Scientist: The target is a DUF5678 domain-containing protein from a Thermoplasmata archaeon: MEDELSLLKKFEEDTSWMAKNYKELQEKYAGKFIAILNKEIVGVNENVEDLIEDLKKKLTDDELSRTIIEYIPPKNLVLIL

The starting nanobody is: QVQLVETGGGLVQAGGSLRLSCAASGSISSLSAMGWFRQAPGKEREFVATIWLSVDSTYYADSVKGRFTISRDNGKNMVYLQMHSLKPEDTAIYYCAAGERSTVLYPELWQYWGQGTQVTVSS

This is the structural model for those sequences.
């Protein structure tokens, strides 16, 4: 397993990547769960249990443990200003 | 900053039920998920359950699936862990956790933690 410090650094990098790209992610994946690892989308599913079970088949435990798993809410509410 | 306070722990006989509560306060609008972890004496803290707050989707450790239910009130400020069919191996300190981003397995990546509540299941 990677040590704790290295795992935290990679997680922070992916968190920053998600923040920088959030508008695009919301446009593409609204209403779905996404999985992010190493600045890439490694899974997409409407159901989080299915997403995680699919990830377990292709990621090591170490990779899965630091994978970001987030719901992307719809942005497209009509704003009444 | 987010503060988490667990309540509802106690002593219960095997086969019994217990409900834990976690009250969140502070900057809770930034949270994406809350969850429960547990730690038995001499063991590492282990994942129990997660709820994603904007959609109320849930995920459970295999050891508790079908017996435990994580839920929350309509706001983001109370999360519950309903435990049924309790076993002696469920004995642990139960911790509420919260994060602005989450993973489901590693406690070290969750940002905020409560102080824990003891659950003891006697045979």
């Amino acid at each position: 397993m990677e040590d704790e410090l290295s795992l935290l650094k990679k997680f922070e990098e992916d968190t920053s990547w998600m923040a920088k790209n959030y508008k695009e992610l919301q446009e593409k994946y609204a209403g779905k769960f996404i999985a992010i690892l190493n600045k890439e989308i490694v899974g997409v599913n409407e159901n989080v249990e299915d997403l995680i079970e699919d990830l377990k088949k292709k990621l090591t435990d170490d990779e899965l443990s630091r994978t970001i798993i987030e719901y992307i809410p719809p942005k497209n509410l009509v704003l009444i200003l | 900053q987010v503060q988490l306070v667990e309540t509802g722990g106690g002593l219960v006989q095997a086969g019994g039920s217990l409900r834990l509560s976690c009250a969140a306060s502070g900057s809770i609008s930034s949270l994406s998920a809350m969850g429960w972890f547990r730690q038995a004496p001499g063991k590492e803290r282990e994942f129990v359950a997660t709820i994603w707050l904007s959609v109320d989707s849930t995920y459970y450790a295999d050891s508790v699936k079908g017996r435990f239910t994580i839920s929350r009130d309509n706001g983001k400020n109370m999360v519950y862990l309903q435990m049924h069919s309790l076993k002696p191996e469920d004995t642990a300190i139960y911790y509420c956790a919260a994060g602005e981003r989450s993973t489901v397995l590693y406690p070290e990546l969750w940002q905020y933690w409560g102080q824990g509540t003891q659950v003891t299941v006697s045979s």

How does it sit?

Colleague: All structures and outcomes here are computed predictions, untested by experiment. Numbering is sequential along each chain.

In the binder's CDR2, Trp52 packs against target Phe33, Val48 and Ile69 and hydrogen-bonds to Ile69's backbone, while Tyr59 hydrogen-bonds to target Glu53 and Lys56. CDR3 covers the target's helical Leu8, Phe11 and Leu64 to Arg66. Binder Ser32 hydrogen-bonds to target Glu70, and binder Lys65 forms a salt bridge with target Glu49.

Scientist: What about tyrosine in place of Ser57, which touches target Phe33, and glutamate in place of Thr103, which touches target Phe11, Ser65 and Arg66?

Colleague: The candidate ranks far lower, with no reliable pose. Crowding at 57 or a buried charge at 103 could be responsible.

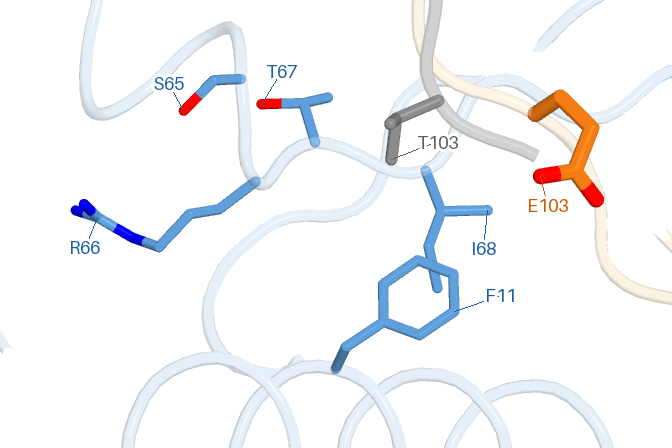
Glutamate in place of Thr103 near target Phe11, Ser65 and Arg66, with the old side chain gray, the new orange and target residues blue. Throughout, dashed lines are the polar contacts of just the one model drawn; the text follows the consensus of the predictions, so the two can differ.

Scientist: And asparagine in place of Ser102, whose backbone bonds to target Ile69?

Colleague: Predicted affinity is essentially unchanged. Asparagine trades that bond for packing against target Phe11, Thr15 and Ile68, apparently an even exchange.

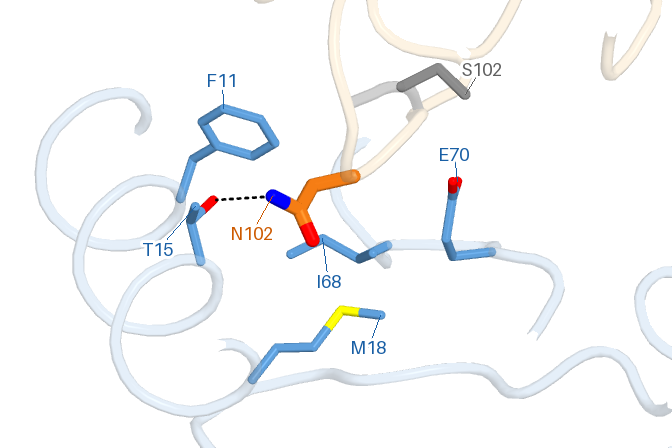
Asparagine in place of Ser102, overlaid near target Phe11, Thr15 and Ile68.

Scientist: Take asparagine in place of Tyr106, beside target Ser65, and glutamate in place of Leu109, against target Leu8, Phe11 and Arg66.

Colleague: The modelled interaction gets weaker. Asn106 still touches Ser65, but Glu109 keeps only Phe11. Lost hydrophobic cover may outweigh binder Arg101's new hydrogen bond to target Thr15.

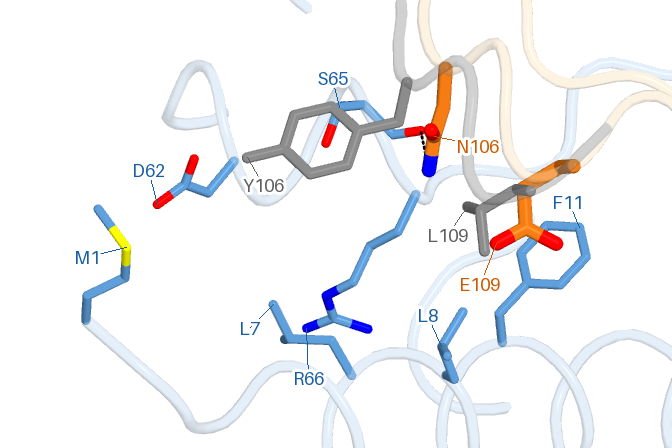
Asparagine in place of Tyr106 and glutamate in place of Leu109, near target Leu8, Phe11 and Ser65.

Scientist: How about lysine in place of Leu109, with histidine in place of Arg101, which grazes target Phe11, Thr15, Met18 and Glu70?

Colleague: That ranks about level. His101 rests on Thr15, and Lys109 retains Leu8 and Phe11, perhaps because its long carbon chain partly mimics leucine.

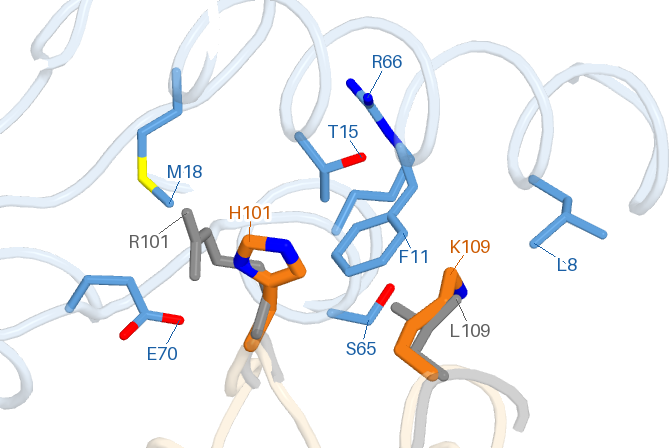
Histidine in place of Arg101 and lysine in place of Leu109, near target Leu8, Phe11 and Thr15.

Scientist: Suppose we put valine in place of Trp52, on the target's Phe33 patch, and leucine in place of Val104, against target Ile52?

Colleague: Predicted affinity decreases sharply, and no dependable pose emerges. Valine lacks tryptophan's broad ring and hydrogen-bond donor, though Leu104 may contribute too.

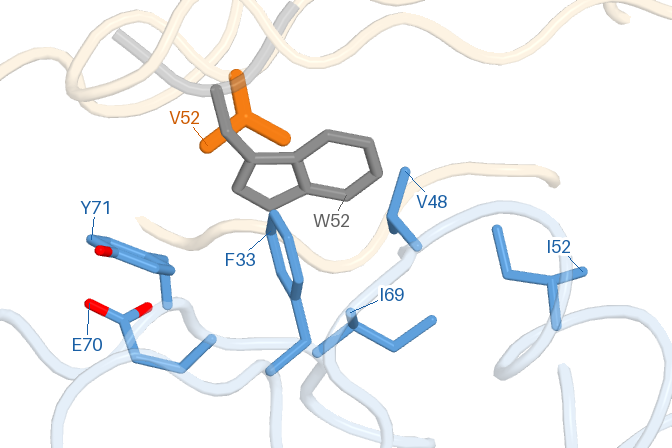
Valine in place of Trp52 near target Phe33, Val48 and Ile69.

Scientist: Glycine in place of Ser54, which just brushes target Tyr71?

Colleague: The predicted effect is neutral. Glycine makes no lasting contact, and binder Ser102 and Val104 release target Ile69 and Ile52. This serine seems dispensable.

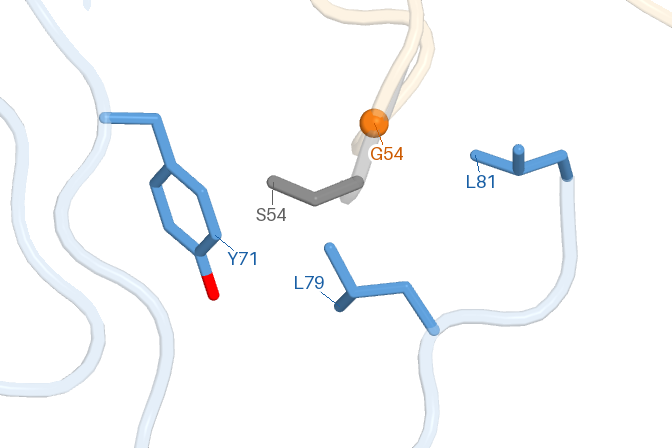
Glycine in place of Ser54 near target Tyr71.

Scientist: Consider tryptophan in place of Val55, against target Phe33 and Tyr71, plus phenylalanine in place of Leu105, against target Leu64.

Colleague: This is predicted to bind much more weakly. Trp55 hydrogen-bonds to Tyr71 and reaches target Leu77 but leaves Phe33; Phe105 adds target Ile52 and Ser65. Leaving Phe33 may be costly, but the pair's effects can't be separated here.

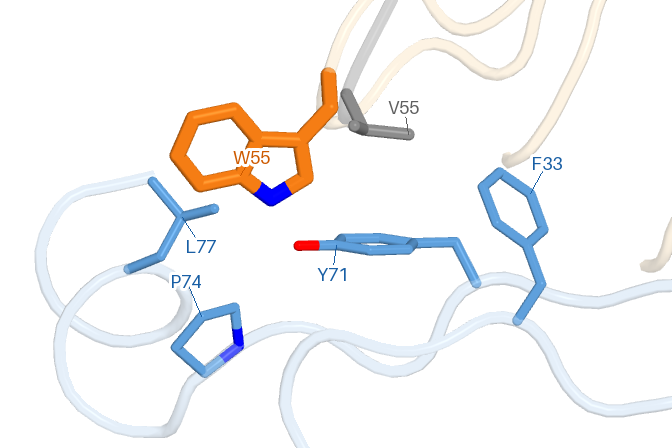
Tryptophan in place of Val55 near target Phe33, Tyr71 and Leu77.

Scientist: What if we combine asparagine in place of Ser102, bonded to target Ile69, with asparagine in place of Tyr106, beside target Ser65?

Colleague: Predicted affinity increases, making this the current lead. Asn102 packs as it does alone, and Asn106 gains a backbone bond with Ser65. Binder Thr103 now pairs with Ile69's backbone, while Val104 shifts toward target Phe11 and Arg66. Asn102 alone is neutral, so Asn106 or the combination probably reseats the loop.

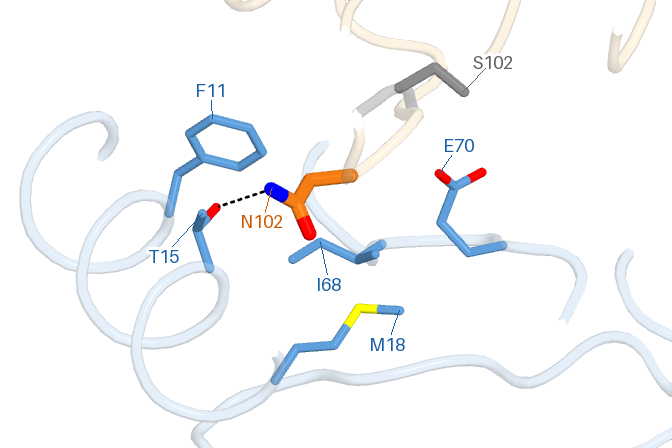
Asparagine in place of Ser102, overlaid near target Phe11, Thr15 and Ile68.

Scientist: From that lead, what about glycine in place of Trp52, on target Phe33, Val48 and Ile69, and aspartate in place of Leu105, now skimming target Ser65?

Colleague: The predicted effect is strongly negative, leaving the pose uncertain. Removing the ring and adding charge near a hydrophobic surface could both hurt.

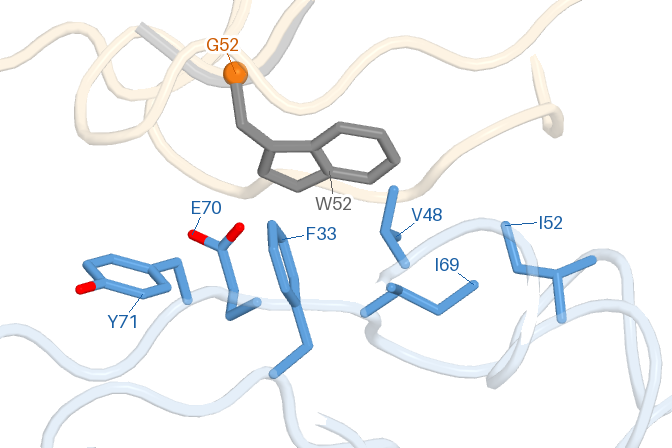
Glycine in place of Trp52, superimposed on the earlier pose near target Phe33, Val48 and Ile69.

Scientist: And glycine in place of Val55, which covers target Phe33 and Tyr71?

Colleague: It ranks lower. Glycine holds neither ring, and binder Ser54 picks up only Tyr71, so valine's compact hydrophobic contact seems useful.

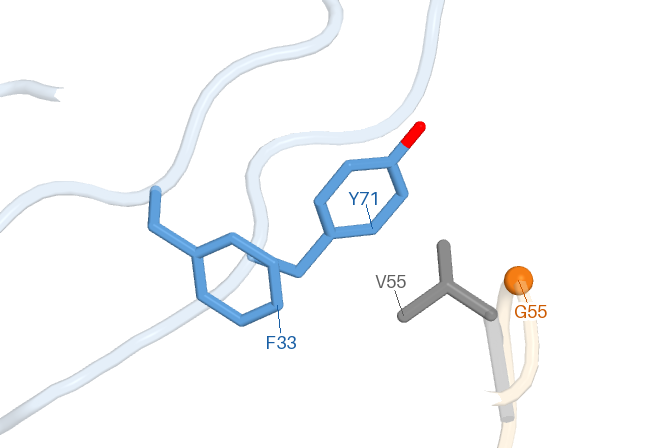
Glycine in place of Val55 near target Phe33 and Tyr71.

Scientist: What does methionine in place of Trp52 do at the Phe33 patch?

Colleague: The modelled interaction gets far weaker. Methionine touches target Phe33, Glu70 and Tyr71 but loses Val48, Ile69 and the hydrogen bond. This lone substitution suggests hydrophobicity is insufficient without tryptophan's shape or ring NH.

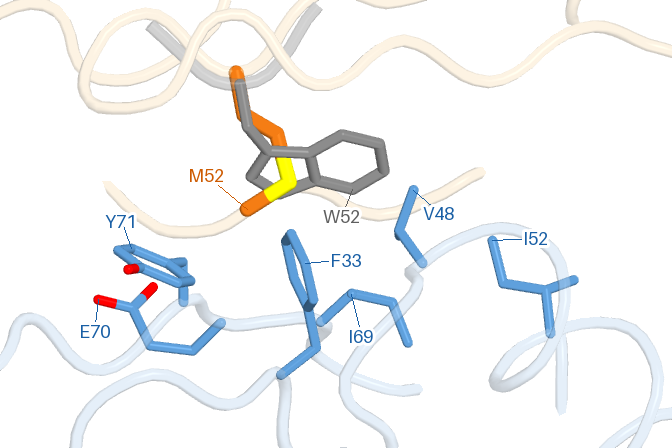
Methionine in place of Trp52 near target Phe33, Val48 and Ile69.

Scientist: Then histidine in place of Asn106, bonded to target Ser65, and aspartate in place of Leu109, against target Leu7, Leu8, Phe11 and Arg66?

Colleague: Predicted affinity decreases greatly. His106 touches target Leu64 and Ser65 without the backbone bond, Asp109 abandons its patch, and binder Thr103 loses its pairing with target Ile69. A short acid probably covers those hydrophobic residues poorly, though histidine may share the blame.

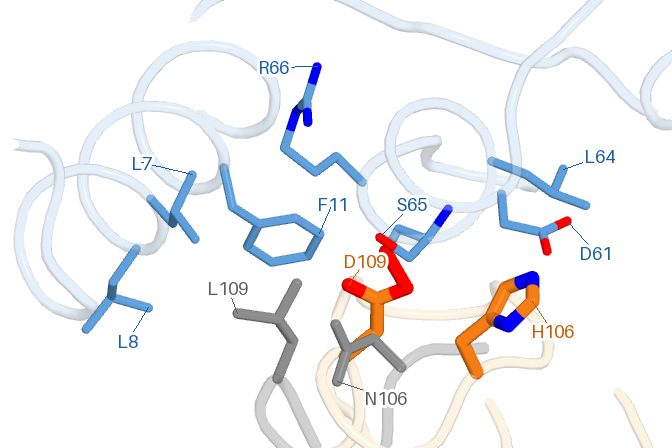
Histidine in place of Asn106 and aspartate in place of Leu109, near target Leu8, Phe11 and Ser65.

Scientist: How about asparagine in place of Ser57, by target Phe33, and aspartate in place of Val104, against target Phe11, Arg66 and Ile68?

Colleague: The candidate ranks much lower and has no trustworthy pose. Burying aspartate is a plausible cause, as is enlarging residue 57.

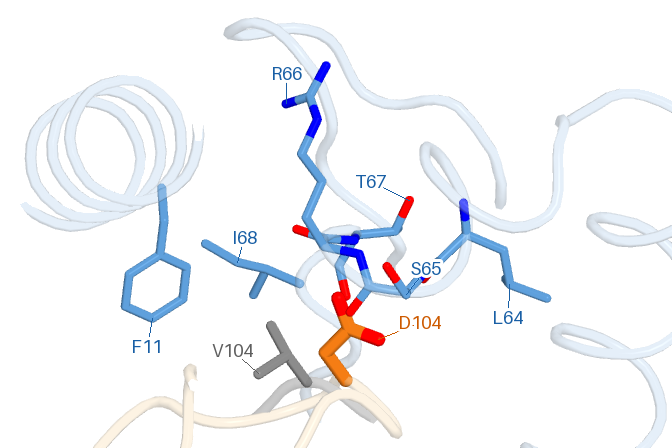
Aspartate in place of Val104, superimposed on the earlier pose near target Phe11, Arg66 and Ile68.

Scientist: Serine in place of Thr58, in faint contact with target Val48?

Colleague: Predicted affinity holds steady, so the lead stays. Serine is equally peripheral, suggesting the methyl group matters little.

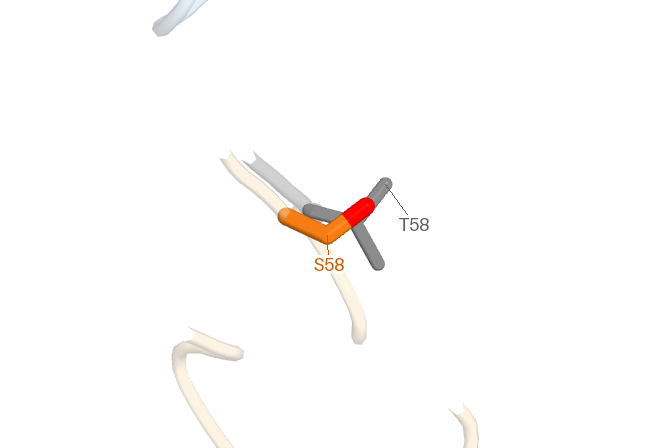
Serine in place of Thr58, with no target residue close enough to draw.

Scientist: What about lysine in place of Arg101, grazing target Glu70, and leucine in place of Glu108, close to target Glu4?

Colleague: This is predicted to bind more tightly and becomes the current lead. Lys101 still only grazes Glu70, while Leu108 packs against Glu4 and target Leu7. Exchanging charge repulsion for packing is the likelier reason, though neither substitution is isolated.

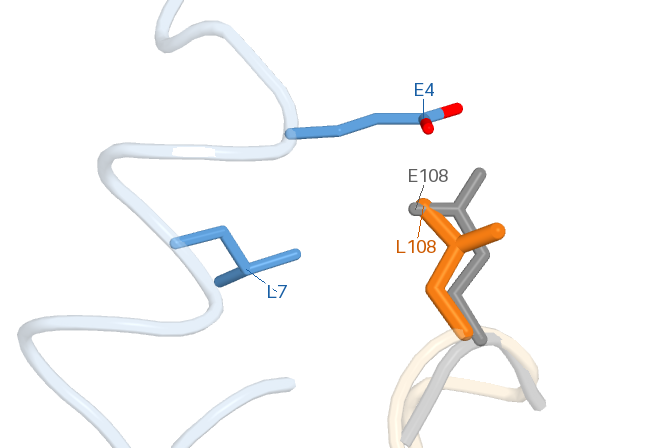
Leucine in place of Glu108 near target Glu4 and Leu7.

Scientist: And phenylalanine in place of Leu105, whose backbone in this lead bonds to target Ser65?

Colleague: The modelled interaction gets stronger, so it is kept. The ring spans target Ile52 and Leu64, plausibly filling that hydrophobic patch. Binder Lys101 gains target Phe11 and Thr15, while binder Asp62 loses both a salt bridge with target Lys56 and a repulsion from Glu53. This points to Trp55 in the earlier pair's decline, although the CDR3 surroundings differ.

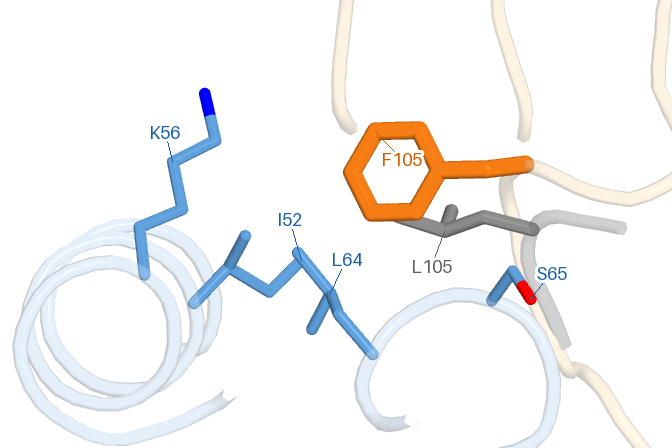
Phenylalanine in place of Leu105 near target Ile52 and Leu64.

Scientist: Which design is best overall?

Colleague: That last candidate, carrying Lys101, Asn102, Phe105, Asn106 and Leu108. It ranks far higher than the start, with a confidently predicted interface: QVQLVETGGGLVQAGGSLRLSCAASGSISSLSAMGWFRQAPGKEREFVATIWLSVDSTYYADSVKGRFTISRDNGKNMVYLQMHSLKPEDTAIYYCAAGEKNTVFNPLLWQYWGQGTQVTVSS

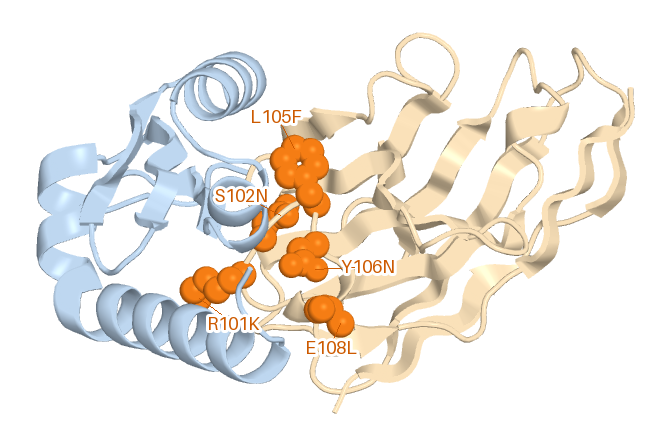
The final complex, with the target pale blue, the binder pale orange and side chains differing from the start as orange spheres.

Scientist: So what does this target want?

Colleague: The predictions favor tryptophan at binder position 52 and compact valine at 55 around target Phe33, with binder Ser32, Ser57, Tyr59 and Lys65 retaining their contacts. In CDR3, they favor phenylalanine at 105 for target Ile52 and Leu64, leucines at 108 and 109 for the Leu7 and Phe11 helix, and paired asparagines at 102 and 106 beside target Ile69 and Ser65. Lys101 ends up against target Phe11 and Thr15, while binder positions 54 and 58 tolerate smaller residues.

They argue against replacing Trp52, stripping position 55 or leaving an acid beside target Glu4. Acids at 103, 104, 105 and 109, tryptophan at 55 and larger residues at 57 also look unfavorable, though that evidence comes only from paired substitutions.